# Interface mutations in a helical minibinder against SarZ

A surface that mixes acidic side chains with exposed aromatic and aliphatic groups poses a chemical problem: a binder must cover the nonpolar parts without stranding polar groups away from water. The site examined here, on the helix-turn-helix transcriptional regulator SarZ from Bacillales, was such a surface. All structures and binding effects described below were predicted by computation, not measured in the laboratory.

Target sequence: MDNQLDQSKIEHIIQVCACANLRTVSGSLTQLYNRLLKPSGLKITQYYMLGNIFCFPNISISKLGELMLLDQTTVTRNLNILKESAYVTIMRDEYDSRTKIVSITETGIEKLNEAEPILSHVQNIVEESFGKKEYSDLVNKLEGLQKVIEEYDRKVQ

Starting binder sequence: MTFTKSELKRMQRRYQKYKSEYEKLIKRLKKSGGSLAARYMIRFAEKEITRLEPMLAWVKKQLLLQ

The binder had 66 residues and two helices. A script chose the mutations, and each mutant was compared with its parent, the best design up to that point. Residues belong to the binder unless assigned to the target.

## Trp58→Asp

Trp58, in helix 2, had no persistent contact with SarZ. The aspartate mutant was predicted to bind more avidly than the starting design and became the parent. Asp58 lay against target Tyr95 and hydrogen-bonded to it, plausibly because a carboxylate suits a phenolic hydroxyl. Contacts also shifted along helix 1, so the gain may not have been purely local.

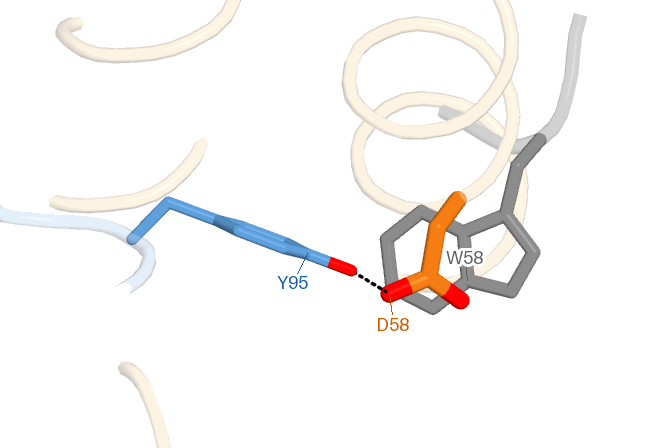
Trp58→Asp beside target Tyr95, with the old side chain in gray, the new one in orange and the target in blue. Throughout, dashed lines are the polar contacts of just the one model drawn; the text goes by what most predictions agree on, which may be fewer bonds.

## Tyr15→Phe

Tyr15, in helix 1, rested against target Tyr95 and hydrogen-bonded to that residue's backbone and to target Asp93. The phenylalanine variant was a stronger binder in the prediction and was carried forward. Phe15 kept the ring contact but neither hydrogen bond. Those bonds may not have repaid the cost of removing the hydroxyl from water.

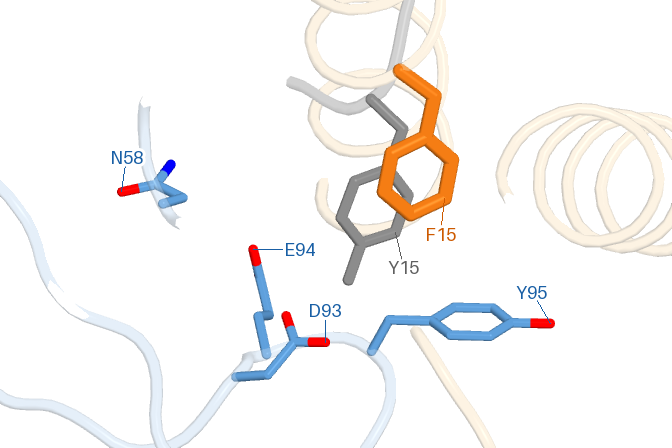
Tyr15→Phe with target Asn58, Asp93, Glu94 and Tyr95.

## Tyr18→Asp/Phe44→Ile

In this parent, Tyr18 of helix 1 touched target Pro57 and Asn58, hydrogen-bonding to the latter. Phe44 of helix 2 contacted target Phe56, Ile59, Lys63 and Leu67. The computed effect on binding was positive, and both mutations were retained.

Asp18 preserved the bond to target Asn58. Ile44 exchanged target Ile59 for Glu66 among its neighbors, and Lys47 gained a salt bridge to that glutamate. Smaller side chains may have let the helices seat better, but neither mutation could be credited separately.

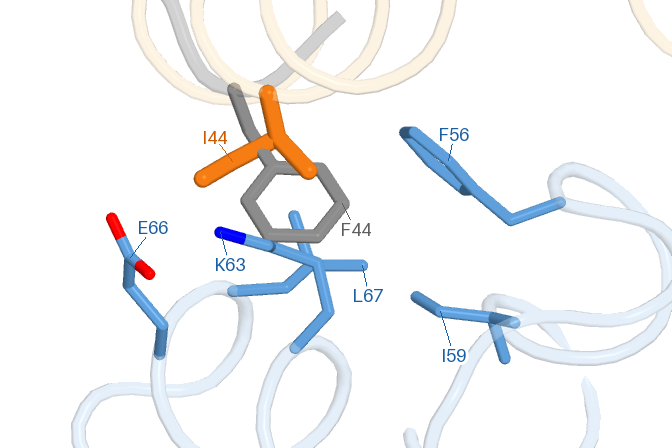
Phe44→Ile with target Phe56, Ile59, Lys63, Glu66 and Leu67.

## Phe15→Leu/Tyr22→Glu

Phe15 lay against target Tyr95. Tyr22, also in helix 1, covered target Phe56 and Pro57 and hydrogen-bonded to the proline's backbone. The predicted interaction was severely undermined, and the parent was kept. The mutant could not be placed reliably on SarZ, so no contacts were assigned. A carboxylate beside nonpolar rings could have been costly, although the leucine may also have contributed.

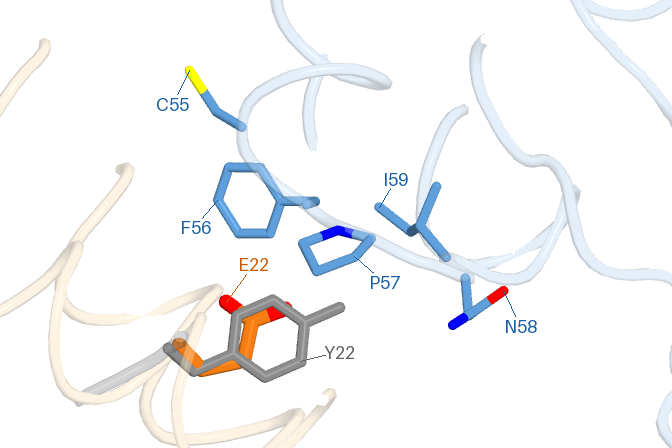
Tyr22→Glu, superimposed on the parent's pose, with target Cys55, Phe56, Pro57, Asn58 and Ile59.

## Arg14→Asn/Tyr22→Phe

Arg14, in helix 1, touched target Asn58 and formed a salt bridge with target Asp93, while Tyr22 met target Phe56 and Pro57. The calculation indicated impaired binding, and the pair was discarded. Asn14 had no lasting partner, Phe22 retained only target Phe56, and Asp18 lost its hydrogen bond. Removing a cation from beside the acidic loop was one plausible cause, not separable from the change at position 22.

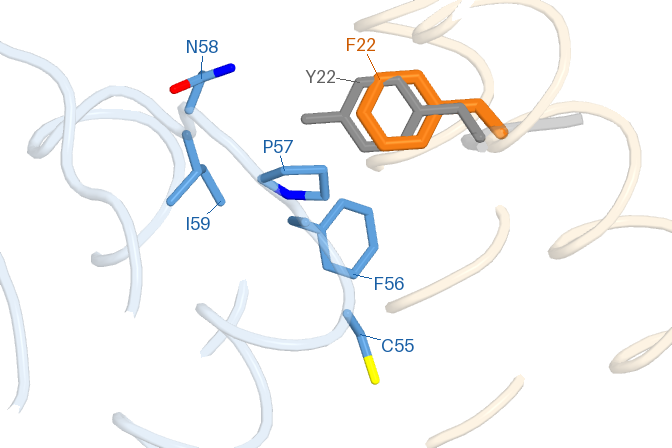
Tyr22→Phe with target Cys55, Phe56, Pro57, Asn58 and Ile59.

## Phe15→Met

The ring of Phe15 contacted target Tyr95. The methionine mutant was expected to bind about as avidly as the parent, which stayed in place. Met15 reached the same tyrosine, suggesting that a flexible nonpolar chain could substitute for an aromatic ring here.

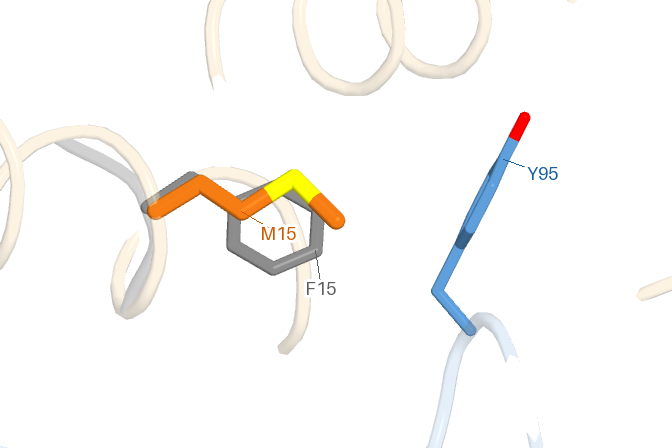
Phe15→Met beside target Tyr95.

## Phe3→Leu/Arg10→Ile

Phe3, in the N-terminal loop, leaned on target Tyr95, and Arg10 of helix 1 paired with target Glu94. This variant was modelled as a weaker binder and was not kept. Neither Leu3 nor Ile10 maintained contact with SarZ. The loss of aromatic cover, of the salt bridge, or of both probably loosened the hold on this loop.

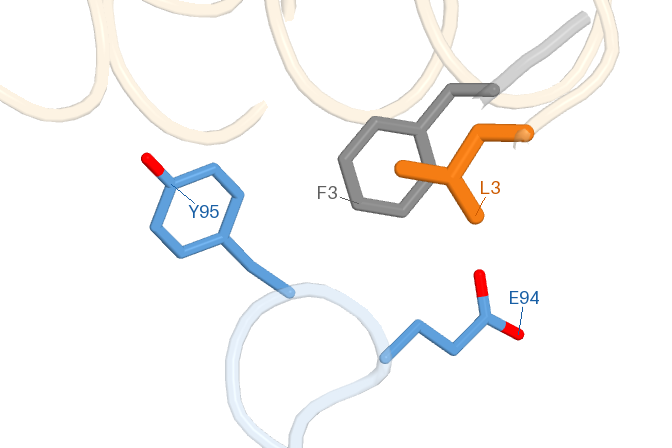
Phe3→Leu with target Glu94 and Tyr95.

## Leu25→Val/Ile44→Val

Leu25 of helix 1 and Ile44 both contacted target Phe56, and Ile44 also reached target Lys63, Glu66 and Leu67. The predicted effect on binding was negative, so both original residues remained. Val25 only grazed target Cys55 and Phe56, while Val44 kept just target Phe56 and Leu67. Together, the shorter chains probably left the nonpolar patch underfilled.

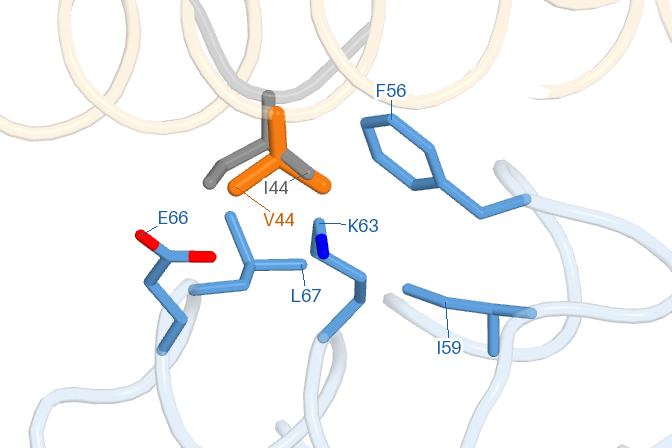
Ile44→Val with target Phe56, Ile59, Lys63, Glu66 and Leu67.

## Tyr22→Trp

Tyr22 combined ring contacts to target Phe56 and Pro57 with a hydrogen bond to the target backbone. With tryptophan, the computed interaction was undermined, and tyrosine was retained. Trp22 touched both residues but lacked the bond. The larger indole may have fitted awkwardly, though the contacts alone did not establish a cause.

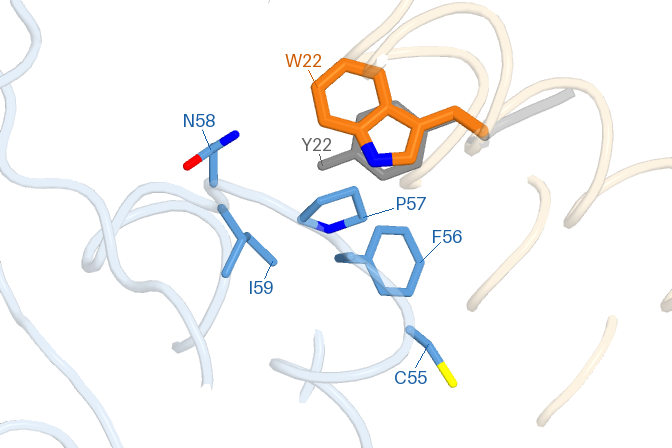
Tyr22→Trp with target Cys55, Phe56, Pro57, Asn58 and Ile59.

## Tyr40→Asn

Tyr40, early in helix 2, rested on target Leu69. Predicted binding was essentially unaltered, and the mutation was not adopted. Asn40 gave up that contact and hydrogen-bonded to the backbone of target Leu67, apparently an even trade of nonpolar for polar contact.

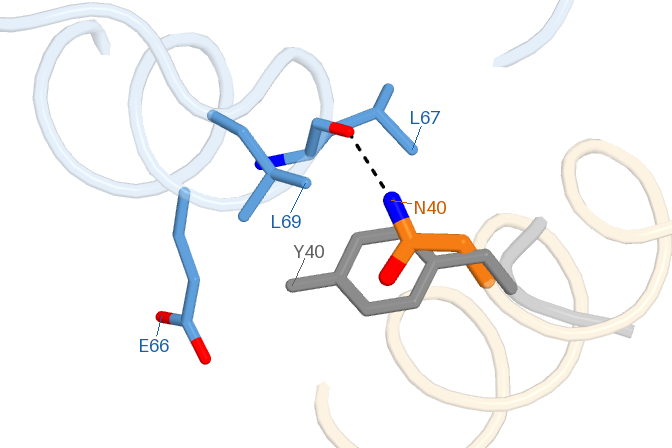
Tyr40→Asn with target Glu66, Leu67 and Leu69.

## Tyr22→Ile

Tyr22 spanned target Phe56 and Pro57 and bonded to the latter's backbone. The isoleucine mutant was predicted to bind about as avidly as the parent and did not replace it. Ile22 merely brushed target Pro57, and Met41 lost contact with target Phe56. The contacts did not explain this tolerance, but it implied that the tyrosine's hydrogen bond was dispensable and that its loss alone was unlikely to account for the tryptophan result.

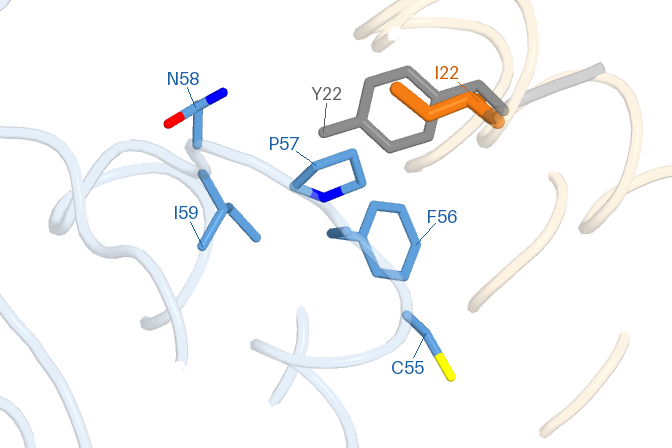
Tyr22→Ile with target Cys55, Phe56, Pro57, Asn58 and Ile59.

## Met11→Phe/Ser35→Val

Met11, in helix 1, lay against target Glu94 and Tyr95. Ser35, in the loop between the helices, lightly touched target Glu143. The variant was computed to be about as effective a binder as the parent, which was kept. Phe11 had the same partners as methionine, and Val35 contacted target Val139 and Glu143. The added nonpolar bulk apparently brought no net benefit.

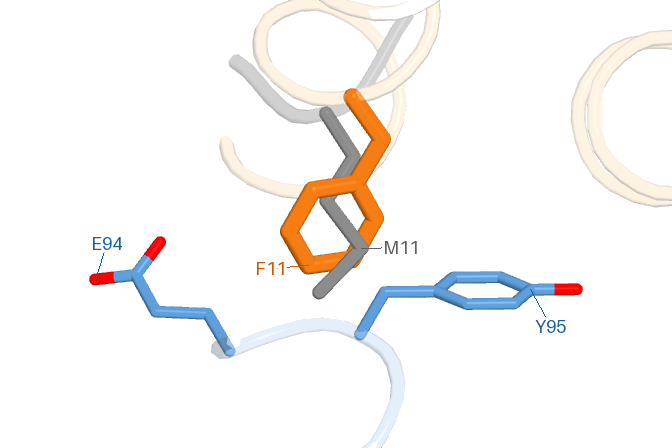
Met11→Phe with target Glu94 and Tyr95.

## Leu36→Pro/Tyr40→Gln

Leu36, at the start of helix 2, touched target Gln146 and hydrogen-bonded through its backbone to target Glu143. Tyr40 contacted target Leu69. The predicted effect on binding was positive, and this double mutant became the parent.

Pro36 sat against target Leu142, Glu143 and Gln146, and the backbone of Ser35 took over the bond to the glutamate. Gln40 touched target Leu67 and hydrogen-bonded to the backbones of target Glu66 and Leu67. Proline is well tolerated in a helix's first turn and may have stiffened this corner, although neither mutation was tested alone.

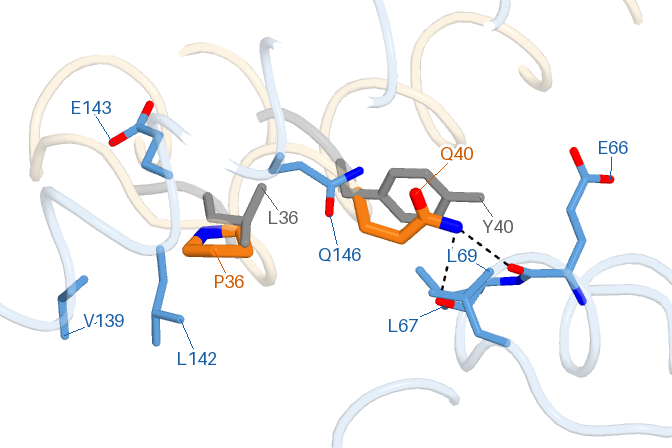
Leu36→Pro/Tyr40→Gln with target Glu66, Leu67, Leu69, Val139, Leu142, Glu143 and Gln146.

## Gln40→Ile

Gln40 was hydrogen-bonded to the target backbone at Glu66 and Leu67. With isoleucine, the modelled interaction was essentially undisturbed, and glutamine stayed. Ile40 made nonpolar contacts with target Leu67 and Leu69 instead. The position thus seemed to accept either chemistry, hinting, without proof, that Pro36 mattered more in the preceding gain.

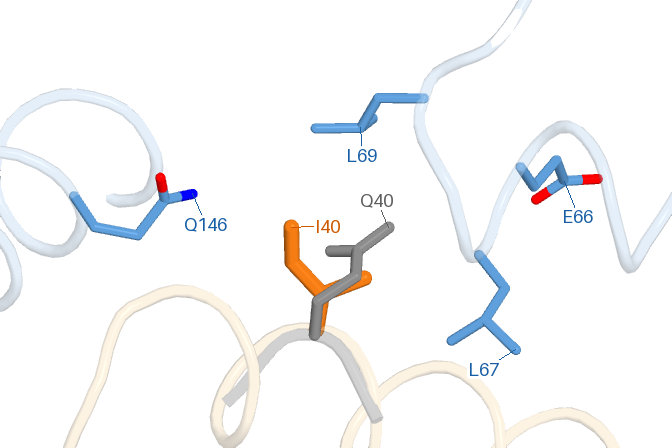
Gln40→Ile with target Glu66, Leu67, Leu69 and Gln146.

## Met11→Arg/Arg43→Ile

Met11 contacted target Glu94 and Tyr95, whereas Arg43, in helix 2, had no consistent partner in this parent. The prediction was for impaired binding, and the mutations were dropped. Arg11 touched only target Tyr95, and Ile43 hardly reached target Glu150. Phe3 also lost the tyrosine, and Arg14 lost its salt bridge to target Asp93. A charge at position 11 may have disrupted the nonpolar cluster, though its effect was not isolated.

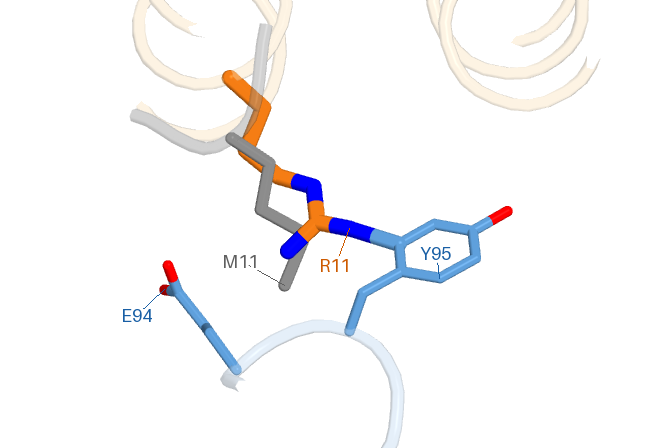
Met11→Arg with target Glu94 and Tyr95.

## Arg39→His

Arg39, in helix 2, formed salt bridges with target Glu143 and Glu150 but also lay against the like-charged target Lys147. The histidine mutant was expected to bind about as avidly as the parent and was not carried forward. His39 made only a hydrogen bond to target Glu150. Relief of repulsion may have offset the lost ion pairs.

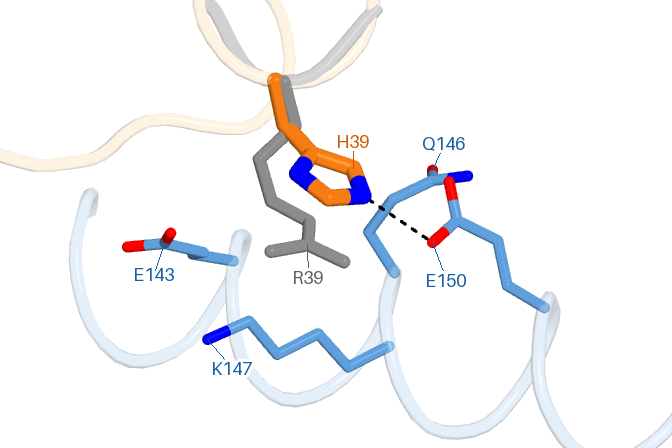
Arg39→His with target Glu143, Gln146, Lys147 and Glu150.

## Asp18→Asn/Arg43→Phe

Asp18 touched target Pro57 and hydrogen-bonded to target Asn58, while Arg43 made no sustained contact. The variant was predicted to be a comparable binder, leaving the parent unchanged. Asn18 kept the hydrogen bond, and Phe43 remained unengaged. Position 18 therefore seemed not to need a negative charge.

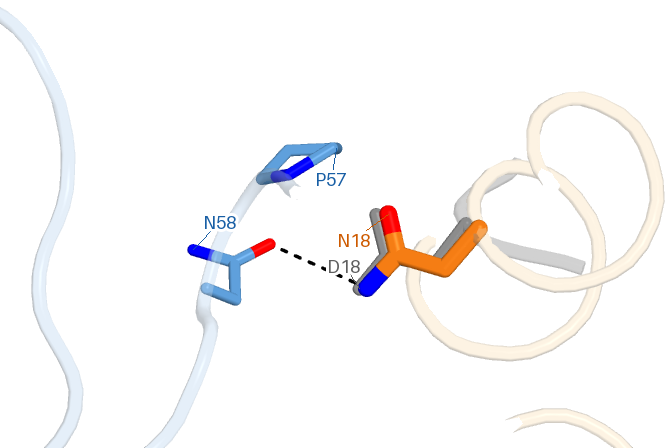
Asp18→Asn with target Pro57 and Asn58.

## Phe15→Pro

Phe15, midway along helix 1, rested against target Tyr95. The computed effect of proline on binding was negative, and phenylalanine was kept. Pro15 still touched the tyrosine, but Phe3 no longer did, and Arg10 lost its salt bridge to target Glu94. Lacking a backbone NH, a mid-helix proline probably distorted the segment that presented these side chains.

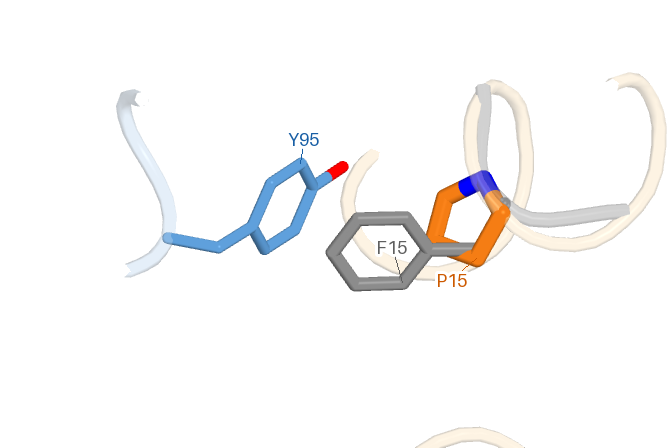
Phe15→Pro beside target Tyr95.

## Final design and site preferences

The best design overall carried Tyr15→Phe/Tyr18→Asp/Leu36→Pro/Tyr40→Gln/Phe44→Ile/Trp58→Asp. It was predicted to bind far better than the starting design, with a confidently modelled interface.

Final binder sequence: MTFTKSELKRMQRRFQKDKSEYEKLIKRLKKSGGSPAARQMIRIAEKEITRLEPMLADVKKQLLLQ

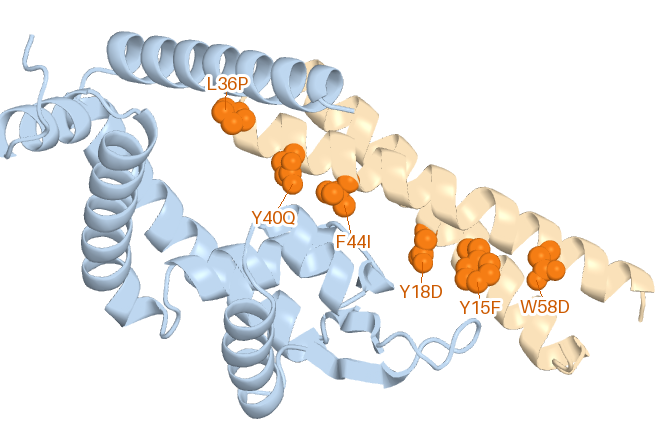
The final complex, with SarZ in pale blue, the binder in pale orange and side chains differing from the start as orange spheres.

The predictions favored enclosing target Tyr95 with the nonpolar Phe3, Met11, Phe15, Met55 and Val59, with Asp58 as a hydrogen-bonding partner. Position 15 did best with phenylalanine or methionine. Arg10 and Arg14 complemented the adjoining target Glu94 and Asp93, and both double mutants that removed one of them fared worse.

Around target Phe56, the favored arrangement had tyrosine or isoleucine at position 22, with Leu25, Met41 and Ile44 supplying nonpolar cover. Aspartate or asparagine at position 18 served target Asn58. The start of helix 2 met the target's C-terminal helix through Pro36, while positions 39 and 40 accepted varied chemistry and position 43 made little contact.

The predictions disfavored proline at position 15, tryptophan at position 22, and shortening positions 25 and 44 together. With less certainty, because the evidence came from double mutants, they also argued against placing charges at positions 11 and 22, beside the target's exposed rings.